# Substitutions in a minibinder against a DUF4128 domain-containing protein

A phenylalanine sits in a loop of the target, a DUF4128 domain-containing protein, beside strands that mix nonpolar and polar side chains. An 88-residue minibinder was modelled with two helices across this site. All structures here were computed, and every verdict on binding is a prediction drawn from them, not a measurement.

Target sequence: MSQQAITQLLEARLGNWAETQGLQVAFDNIEFTPPDGIYLESQVMPATTTAIDLSRKAKVFRGVYQINVIAPAGTGKSAGGSIAEQLIDLFPENQEMSDGELTCFINSAPSAFAGISTDTSYTIPVSMSYRADVS

Starting binder sequence: SREIRDLEDYADRMANIFAGVSLDANQFNDETINRAKSFVRKFLYRFLKRVSRDTGAFNEDEILSIVDYLVDYFGKALISVVKRRLAQ

Structure prediction before any mutation:
């Protein structure tokens, strides 16, 4: 249950921002039809869970969050790159996301990779690690 | 090809990120390595399917072979990065 809430916090932050930008997001395990233009792809990987005390109520969840910026060839590299830079600013190191009971932090600053070009598309992965302490 | 080299660069950079997560958690074992491999596999497969859907560059067998190679490359890179950081 806690990992589901962590995923929700991360994806809600992305989704809320993407809506303000008019960008569609392909979330994990949801059928998605790519639009004309740039869109985003969201991928959460839970890595570890560590119990902090003997009661086993306090836990630390760690993982990786990756957002792929997918641009069609006709959009060019700079538009995708601008979005990737904005995603880095959206999830800066130590950014908190909370639902009042659970707090998730960006544990390491996001890293945008060099874009991967094909004849039809340009893909920029933006990857970061997160930590969530459940109390 | 150029796509493969770009994907190897992705794998190398992801190895550094996952190494950081493993070391911060003090958990470096087969389970955490396999979860990291599964994550990278998912991205690589989706990427190559998208390329192949648009261009016909790779059939399914070729996609799976390239993904298997890159996931193995990633796993070796991850182990190497973690071992180097533990030795420092």
């Amino acid at each position: 249950m806690s990992q589901q809430a962590i995923t929700q916090l991360l994806e809600a932050r992305l989704g809320n921002w993407a809506e303000t930008q008019g960008l569609q997001v392909a979330f994990d395990n949801i059928e998605f039809t790519p639009p004309d233009g740039i869109y985003l792809e969201s991928q959460v990987m839970p890595a570890t869970t560590t119990a902090i005390d003997l009661s086993r109520k306090a836990k630390v969840f760690r993982g990786v969050y990756q957002i792929n910026v997918i641009a069609p060839a006709g959009t060019g590299k700079s538009a995708g790159g601008s979005i990737a830079e904005q995603l880095i600013d959206l999830f800066p190191e130590n950014q908190e996301m909370s639902d009042g009971e659970l707090t998730c932090f960006i544990n390491s600053a996001p890293s945008a990779f060099a874009g991967i070009s094909t004849d039809t598309s340009y893909t920029i992965p933006v990857s970061m690690s997160y930590r969530a302490d459940v109390s | 090809s150029r796509e493969i080299r770009d994907l190897e660069d992705y794998a190398d950079r992801m190895a550094n990120i996952f190494a950081g997560v493993s070391l911060d958690a003090n958990q470096f074992n087969d389970e955490t390595i396999n979860r990291a491999k599964s994550f990278v596999r998912k991205f690589l497969y989706r990427f190559l399917k998208r390329v192949s859907r648009d261009t016909g560059a790779f059939n399914e067998d070729e996609i799976l072979s390239i993904v298997d190679y890159l996931v193995d490359y990633f796993g070796k890179a991850l182990i190497s990065v973690v071992k180097r950081r533990l030795a420092q």

Each variant was made from the running best and compared with it. Substitutions always refer to the binder.

## V21I

Binder V21, in the first helix, only grazed target A47, R62, G63, V64 and S129. Isoleucine left predicted binding about the same and was not kept. It settled against target R62, G63 and S129, but binder M14 and I17 lost some packing, which may have offset this.

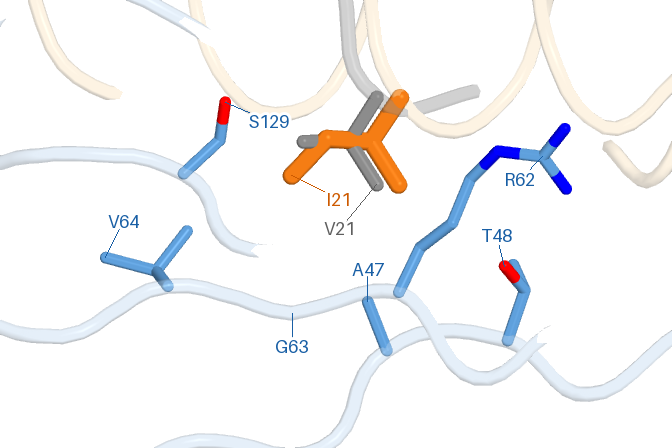
V21I near target R62, G63 and S129, with the old side chain gray, the new one orange and target residues blue. Each close-up shows one of several predicted models, with close polar atoms joined by dashes; the discussion ignores those that don't recur across predictions.

## I17Q

One turn earlier, binder I17 rested on target V64. Glutamine brought a large predicted loss and was dropped. The variant could not be placed reliably, so its contacts are unknown, but a polar amide probably suits the nonpolar valine poorly.

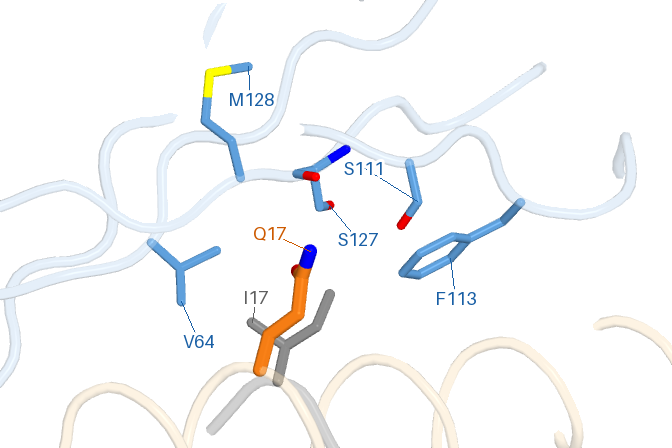
I17Q with target V64, F113 and S127.

## R50M

In the second helix, binder R50 lay against target I70 and hydrogen-bonded to T123. The result was a predicted loss, so arginine stayed. Methionine touched target I70 and S121 without making the hydrogen bond, and binder R35 lost its bond to the backbone of target A47. Arginine's polar tip seemed to offer something that packing alone could not.

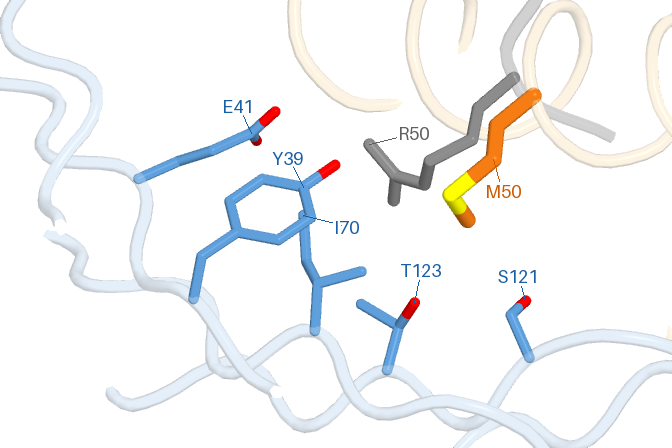
R50M with target I70, S121 and T123.

## M14N and D54L

Binder M14, in the first helix, contacted target F113 and S127, while binder D54, in the second, hydrogen-bonded to target T120. The pair was rejected after a large predicted loss. No dependable complex emerged. Lost nonpolar packing or a lost hydrogen bond could have contributed, but neither substitution was tested alone.

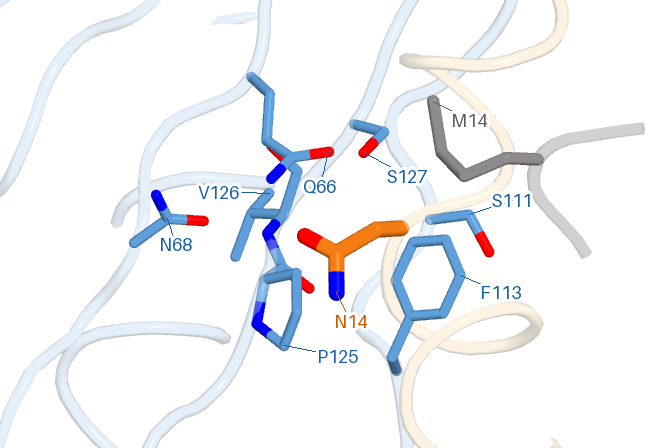
M14N, laid onto the earlier design's pose, near target F113, P125 and S127.

## A25D

Binder A25, late in the first helix, sat against target T48 and R62. Predicted binding hardly moved, and alanine remained. Aspartate added hydrogen bonds to target T48 and T50 and a salt bridge with R62. The cost of stripping water from a charged group may have cancelled their benefit.

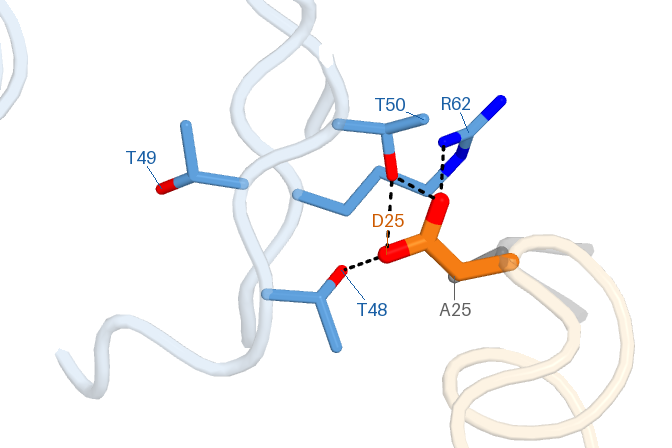
A25D with target T48, T50 and R62.

## F47I

The ring of binder F47, in the second helix, covered target I116, T118 and T123. Isoleucine gave a predicted loss and was set aside. It still met target I116 and T123 but no longer T118, suggesting that it was too short to span the patch. Binder F39 also lost its backbone hydrogen bond to target Q43.

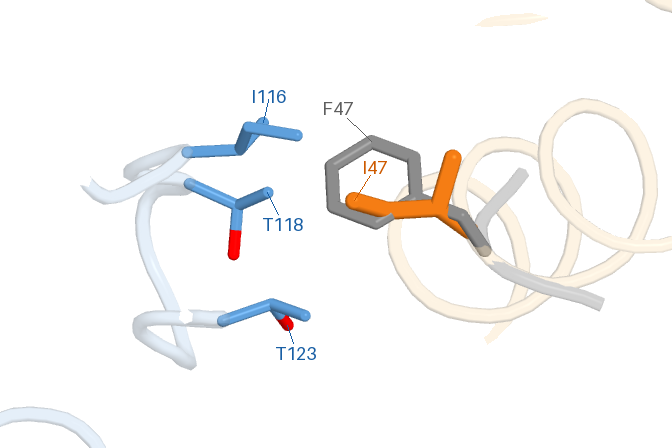
F47I with target I116, T118 and T123.

## R13W

Binder R13, in the first helix, leaned on target F113. Tryptophan produced a large predicted gain, and this variant became the running best. The new ring contacted target A112, F113, P125 and S127. Binder D9 also came against target F113, while binder M14 gave up target F113 and S127. A broad, flat indole probably covered this largely nonpolar junction of loop and strand better than a flexible, charged arginine.

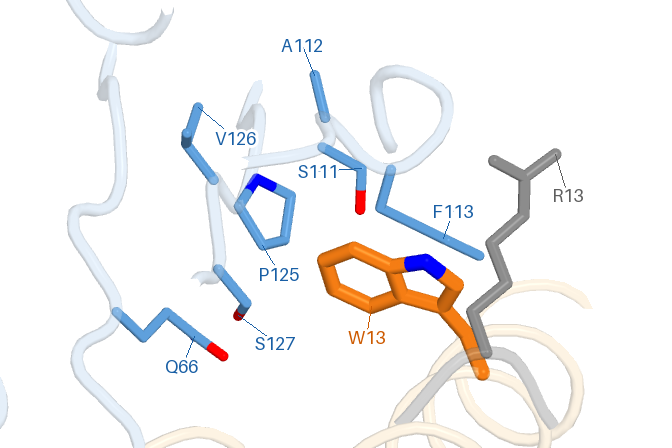
R13W with target A112, F113, P125 and S127.

## D6Q and F39N

Binder D6, early in the first helix, touched target I116. Binder F39, in the second, lay across target Q43, V44, M45 and Q66, with a backbone hydrogen bond to Q43. Together the substitutions gave a predicted gain, and both joined W13 in the running best.

Glutamine kept the contact with target I116 and added a hydrogen bond to the backbone of S117. Asparagine covered less surface, but retained target M45 and the bond to Q43, and bonded to the backbone of target P46. Pairing amides with available backbone groups may explain the gain, though neither substitution can be credited separately.

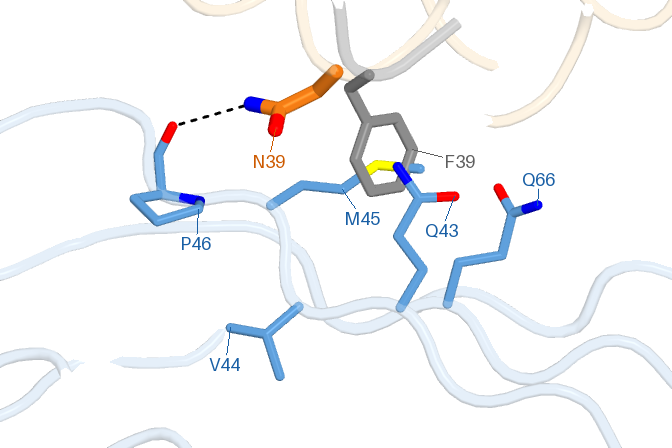
F39N with target Q43, M45 and P46.

## F47W

In the new running best, binder F47 contacted target I116 and T118. Tryptophan was neutral for predicted binding and was not adopted. It preserved both contacts and added packing and a hydrogen bond with target T123. Taken with the isoleucine result, this suggests that an aromatic ring helped here and that phenylalanine was already large enough.

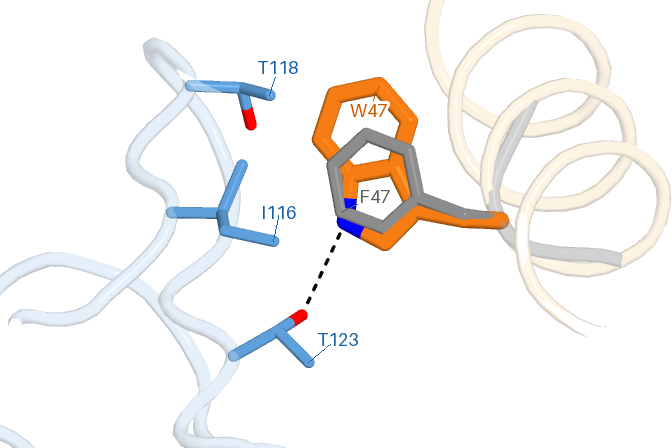
F47W with target I116, T118 and T123.

## D24N and D54A

Binder D24, in the first helix, hydrogen-bonded to target N107, and binder D54 now simply rested on target T120. Removing both charges made little predicted difference, so the aspartates stayed. Asparagine only brushed target R62 and N107, while alanine still touched T120. Neither carboxylate appeared essential.

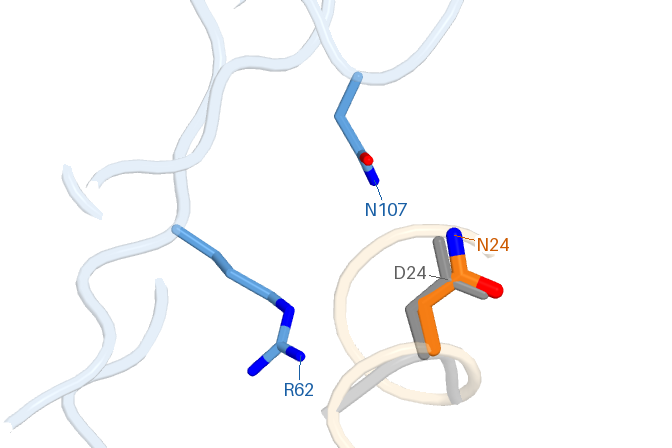
D24N with target R62 and N107.

## F18K

From the first helix, binder F18 pressed against target M45, A47 and V64. A large predicted loss ruled out lysine. The modelling gave no trustworthy arrangement to inspect, but the likely problem was a charge facing nonpolar side chains that could not compensate for it.

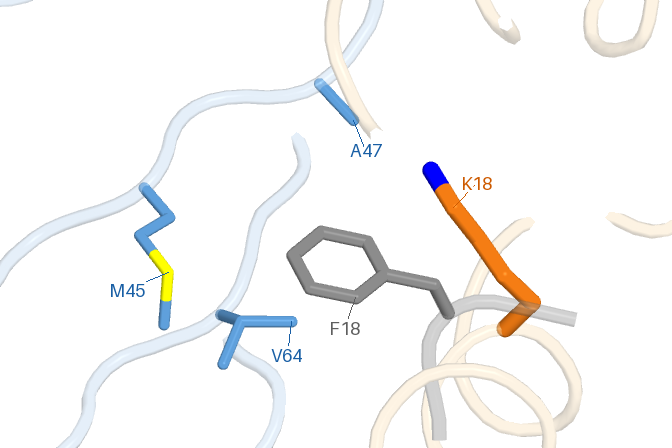
F18K with target M45, A47 and V64.

## F43L

Binder F43, in the second helix, contacted target N68. Leucine led to a predicted loss and was discarded. It lay against target Q43, M45 and Q66 instead. Binder R46 traded its salt bridge with target D28 for other contacts, and binder F47 left target T118. The phenylalanine may have helped seat this whole stretch of helix.

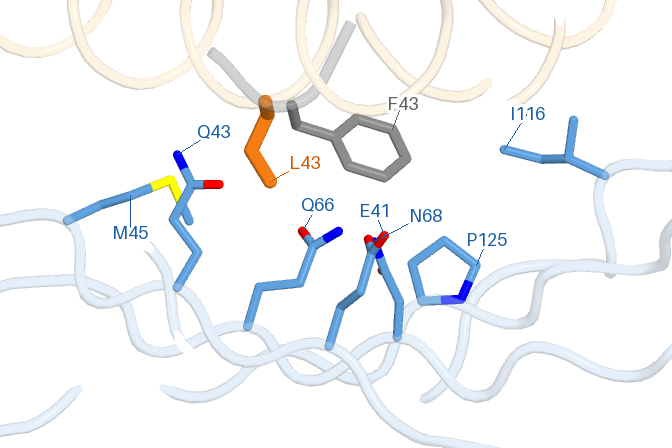
F43L with target Q43, M45, Q66 and N68.

## E3L and D54E

Binder E3, at the start of the first helix, skimmed target S117 and T118, and binder D54 touched target T120. The prediction held level, and neither substitution was carried forward. Leucine remained at the fringe, while glutamate hydrogen-bonded to target T120. Binder R50 gained a bond to target S121 but lost a salt bridge with E41, so the changes may have balanced.

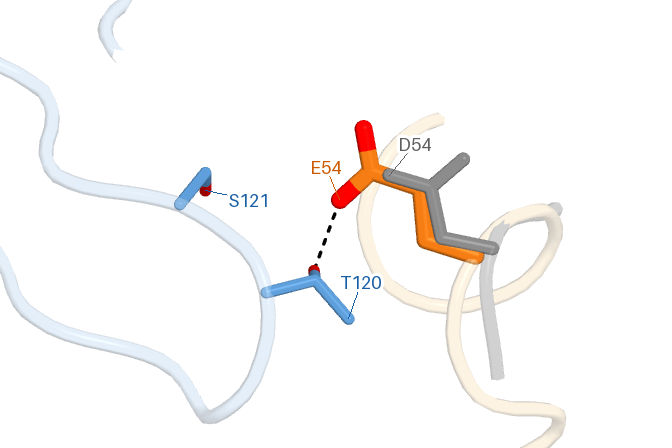
D54E with target T120 and S121.

## R46K

Binder R46, in the second helix, formed a salt bridge with target D28. With lysine, predicted binding was essentially unchanged, and the running best stood. The salt bridge survived, suggesting that either positive side chain could serve.

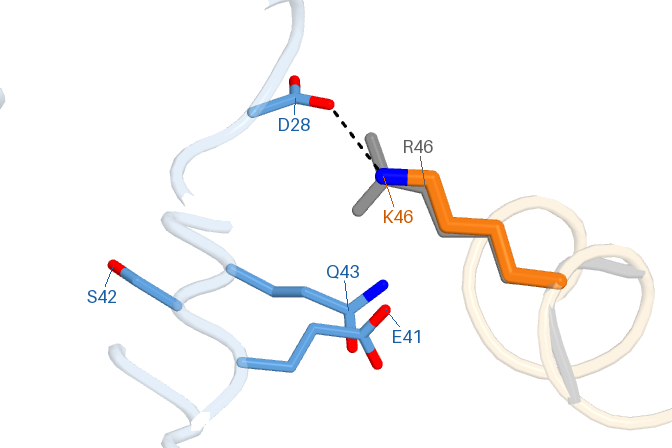
R46K with target D28, E41 and Q43.

## A25G

The methyl group of binder A25 still touched target T48 and R62. Removing it brought neither a predicted gain nor a loss, and alanine was retained. Glycine gave up that packing but made a backbone hydrogen bond to target T50, while binder Q27 bonded to the backbone of target T49. As with aspartate, this position seemed to accept different contacts of similar worth.

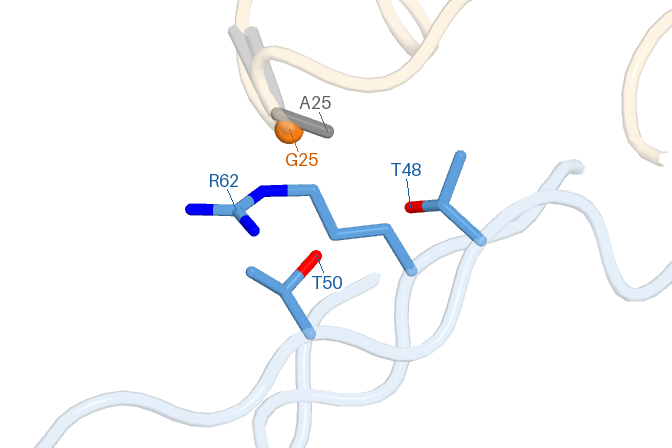
A25G with target T48, T50 and R62.

## T32Q

Binder T32, early in the second helix, also met target T48. The variant roughly tied the running best in predicted binding and did not replace it. Glutamine kept the contact, while binder Q27, in the connecting loop, lost its own with target T48. The longer side chain apparently found nothing more to engage.

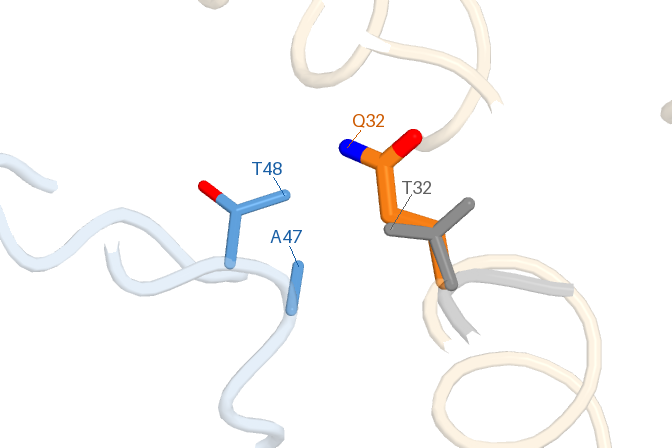
T32Q with target A47 and T48.

## F43P and R50L

Binder F43 rested on target N68, while binder R50 touched target I70 and formed a salt bridge with E41. Replacing both caused a predicted loss, and the pair was dropped. Neither new side chain made more than glancing contact, and binder N39 lost its backbone hydrogen bond to target Q43. Proline may have disturbed the helix, and leucine cannot form a salt bridge, but their effects could not be separated.

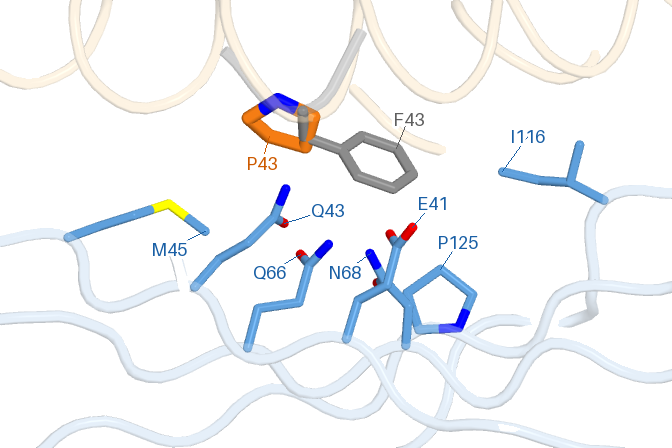
F43P with target Q43, M45, Q66 and N68.

## F18V

Binder F18 still covered target M45, A47 and V64. Valine left predicted binding much as it was, so phenylalanine stayed. The smaller side chain only just reached target V64, and binder M14 shifted from target M45 to V64, perhaps compensating. Set beside the lysine result, this suggests that nonpolar character mattered more than size here.

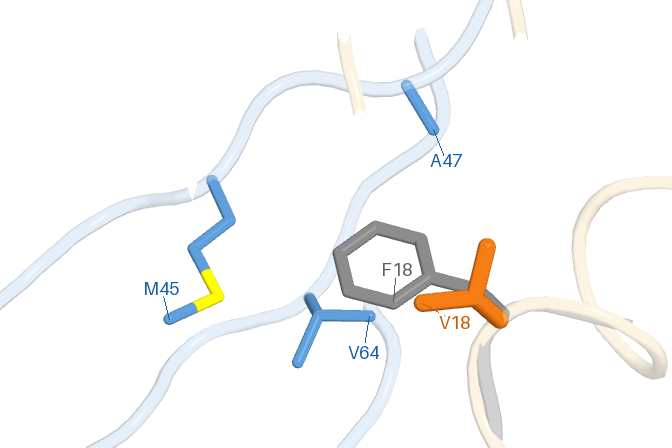
F18V with target M45, A47 and V64.

## The final design

The best design overall carried D6Q, R13W and F39N. It showed a large predicted gain over the start, with a confidently modelled interface.

Final binder sequence: SREIRQLEDYADWMANIFAGVSLDANQFNDETINRAKSNVRKFLYRFLKRVSRDTGAFNEDEILSIVDYLVDYFGKALISVVKRRLAQ

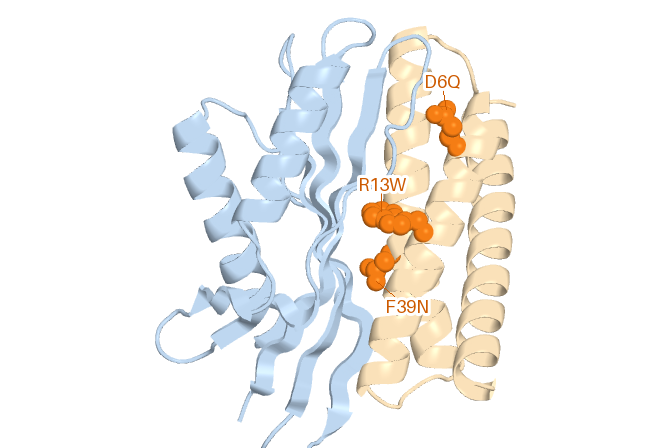
The final complex, with the target pale blue, the binder pale orange and the side chains that differ from the start as orange spheres.

## What this target wants from a binder

Along the binder's first helix, the predictions favor nonpolar coverage. Tryptophan at position 13, spread over target A112, F113 and P125 to S127, was the only substitution to give a predicted gain alone. Beside it, binder Y10 contacted target Q66, F113 and P125, though it was never varied. Binder positions 17 and 18 appear to need nonpolar side chains near target V64, with some freedom of size at 18.

Along the second helix, they favor phenylalanine at binder position 43, an aromatic ring at 47, and arginine at 50 near target E41 and I70. Either arginine or lysine at 46 can pair with target D28. Binder Q6 and N39, both bonding to the target's backbone, are favored as a pair.

The predictions argue against glutamine at binder position 17, lysine at 18, M14N combined with D54L, smaller aliphatic side chains at 43 or 47, and nonpolar replacements at 50. Extra hydrogen bonds from binder positions 25, 47 and 54 came with no predicted gain, so a new contact alone is not enough reason to keep a substitution.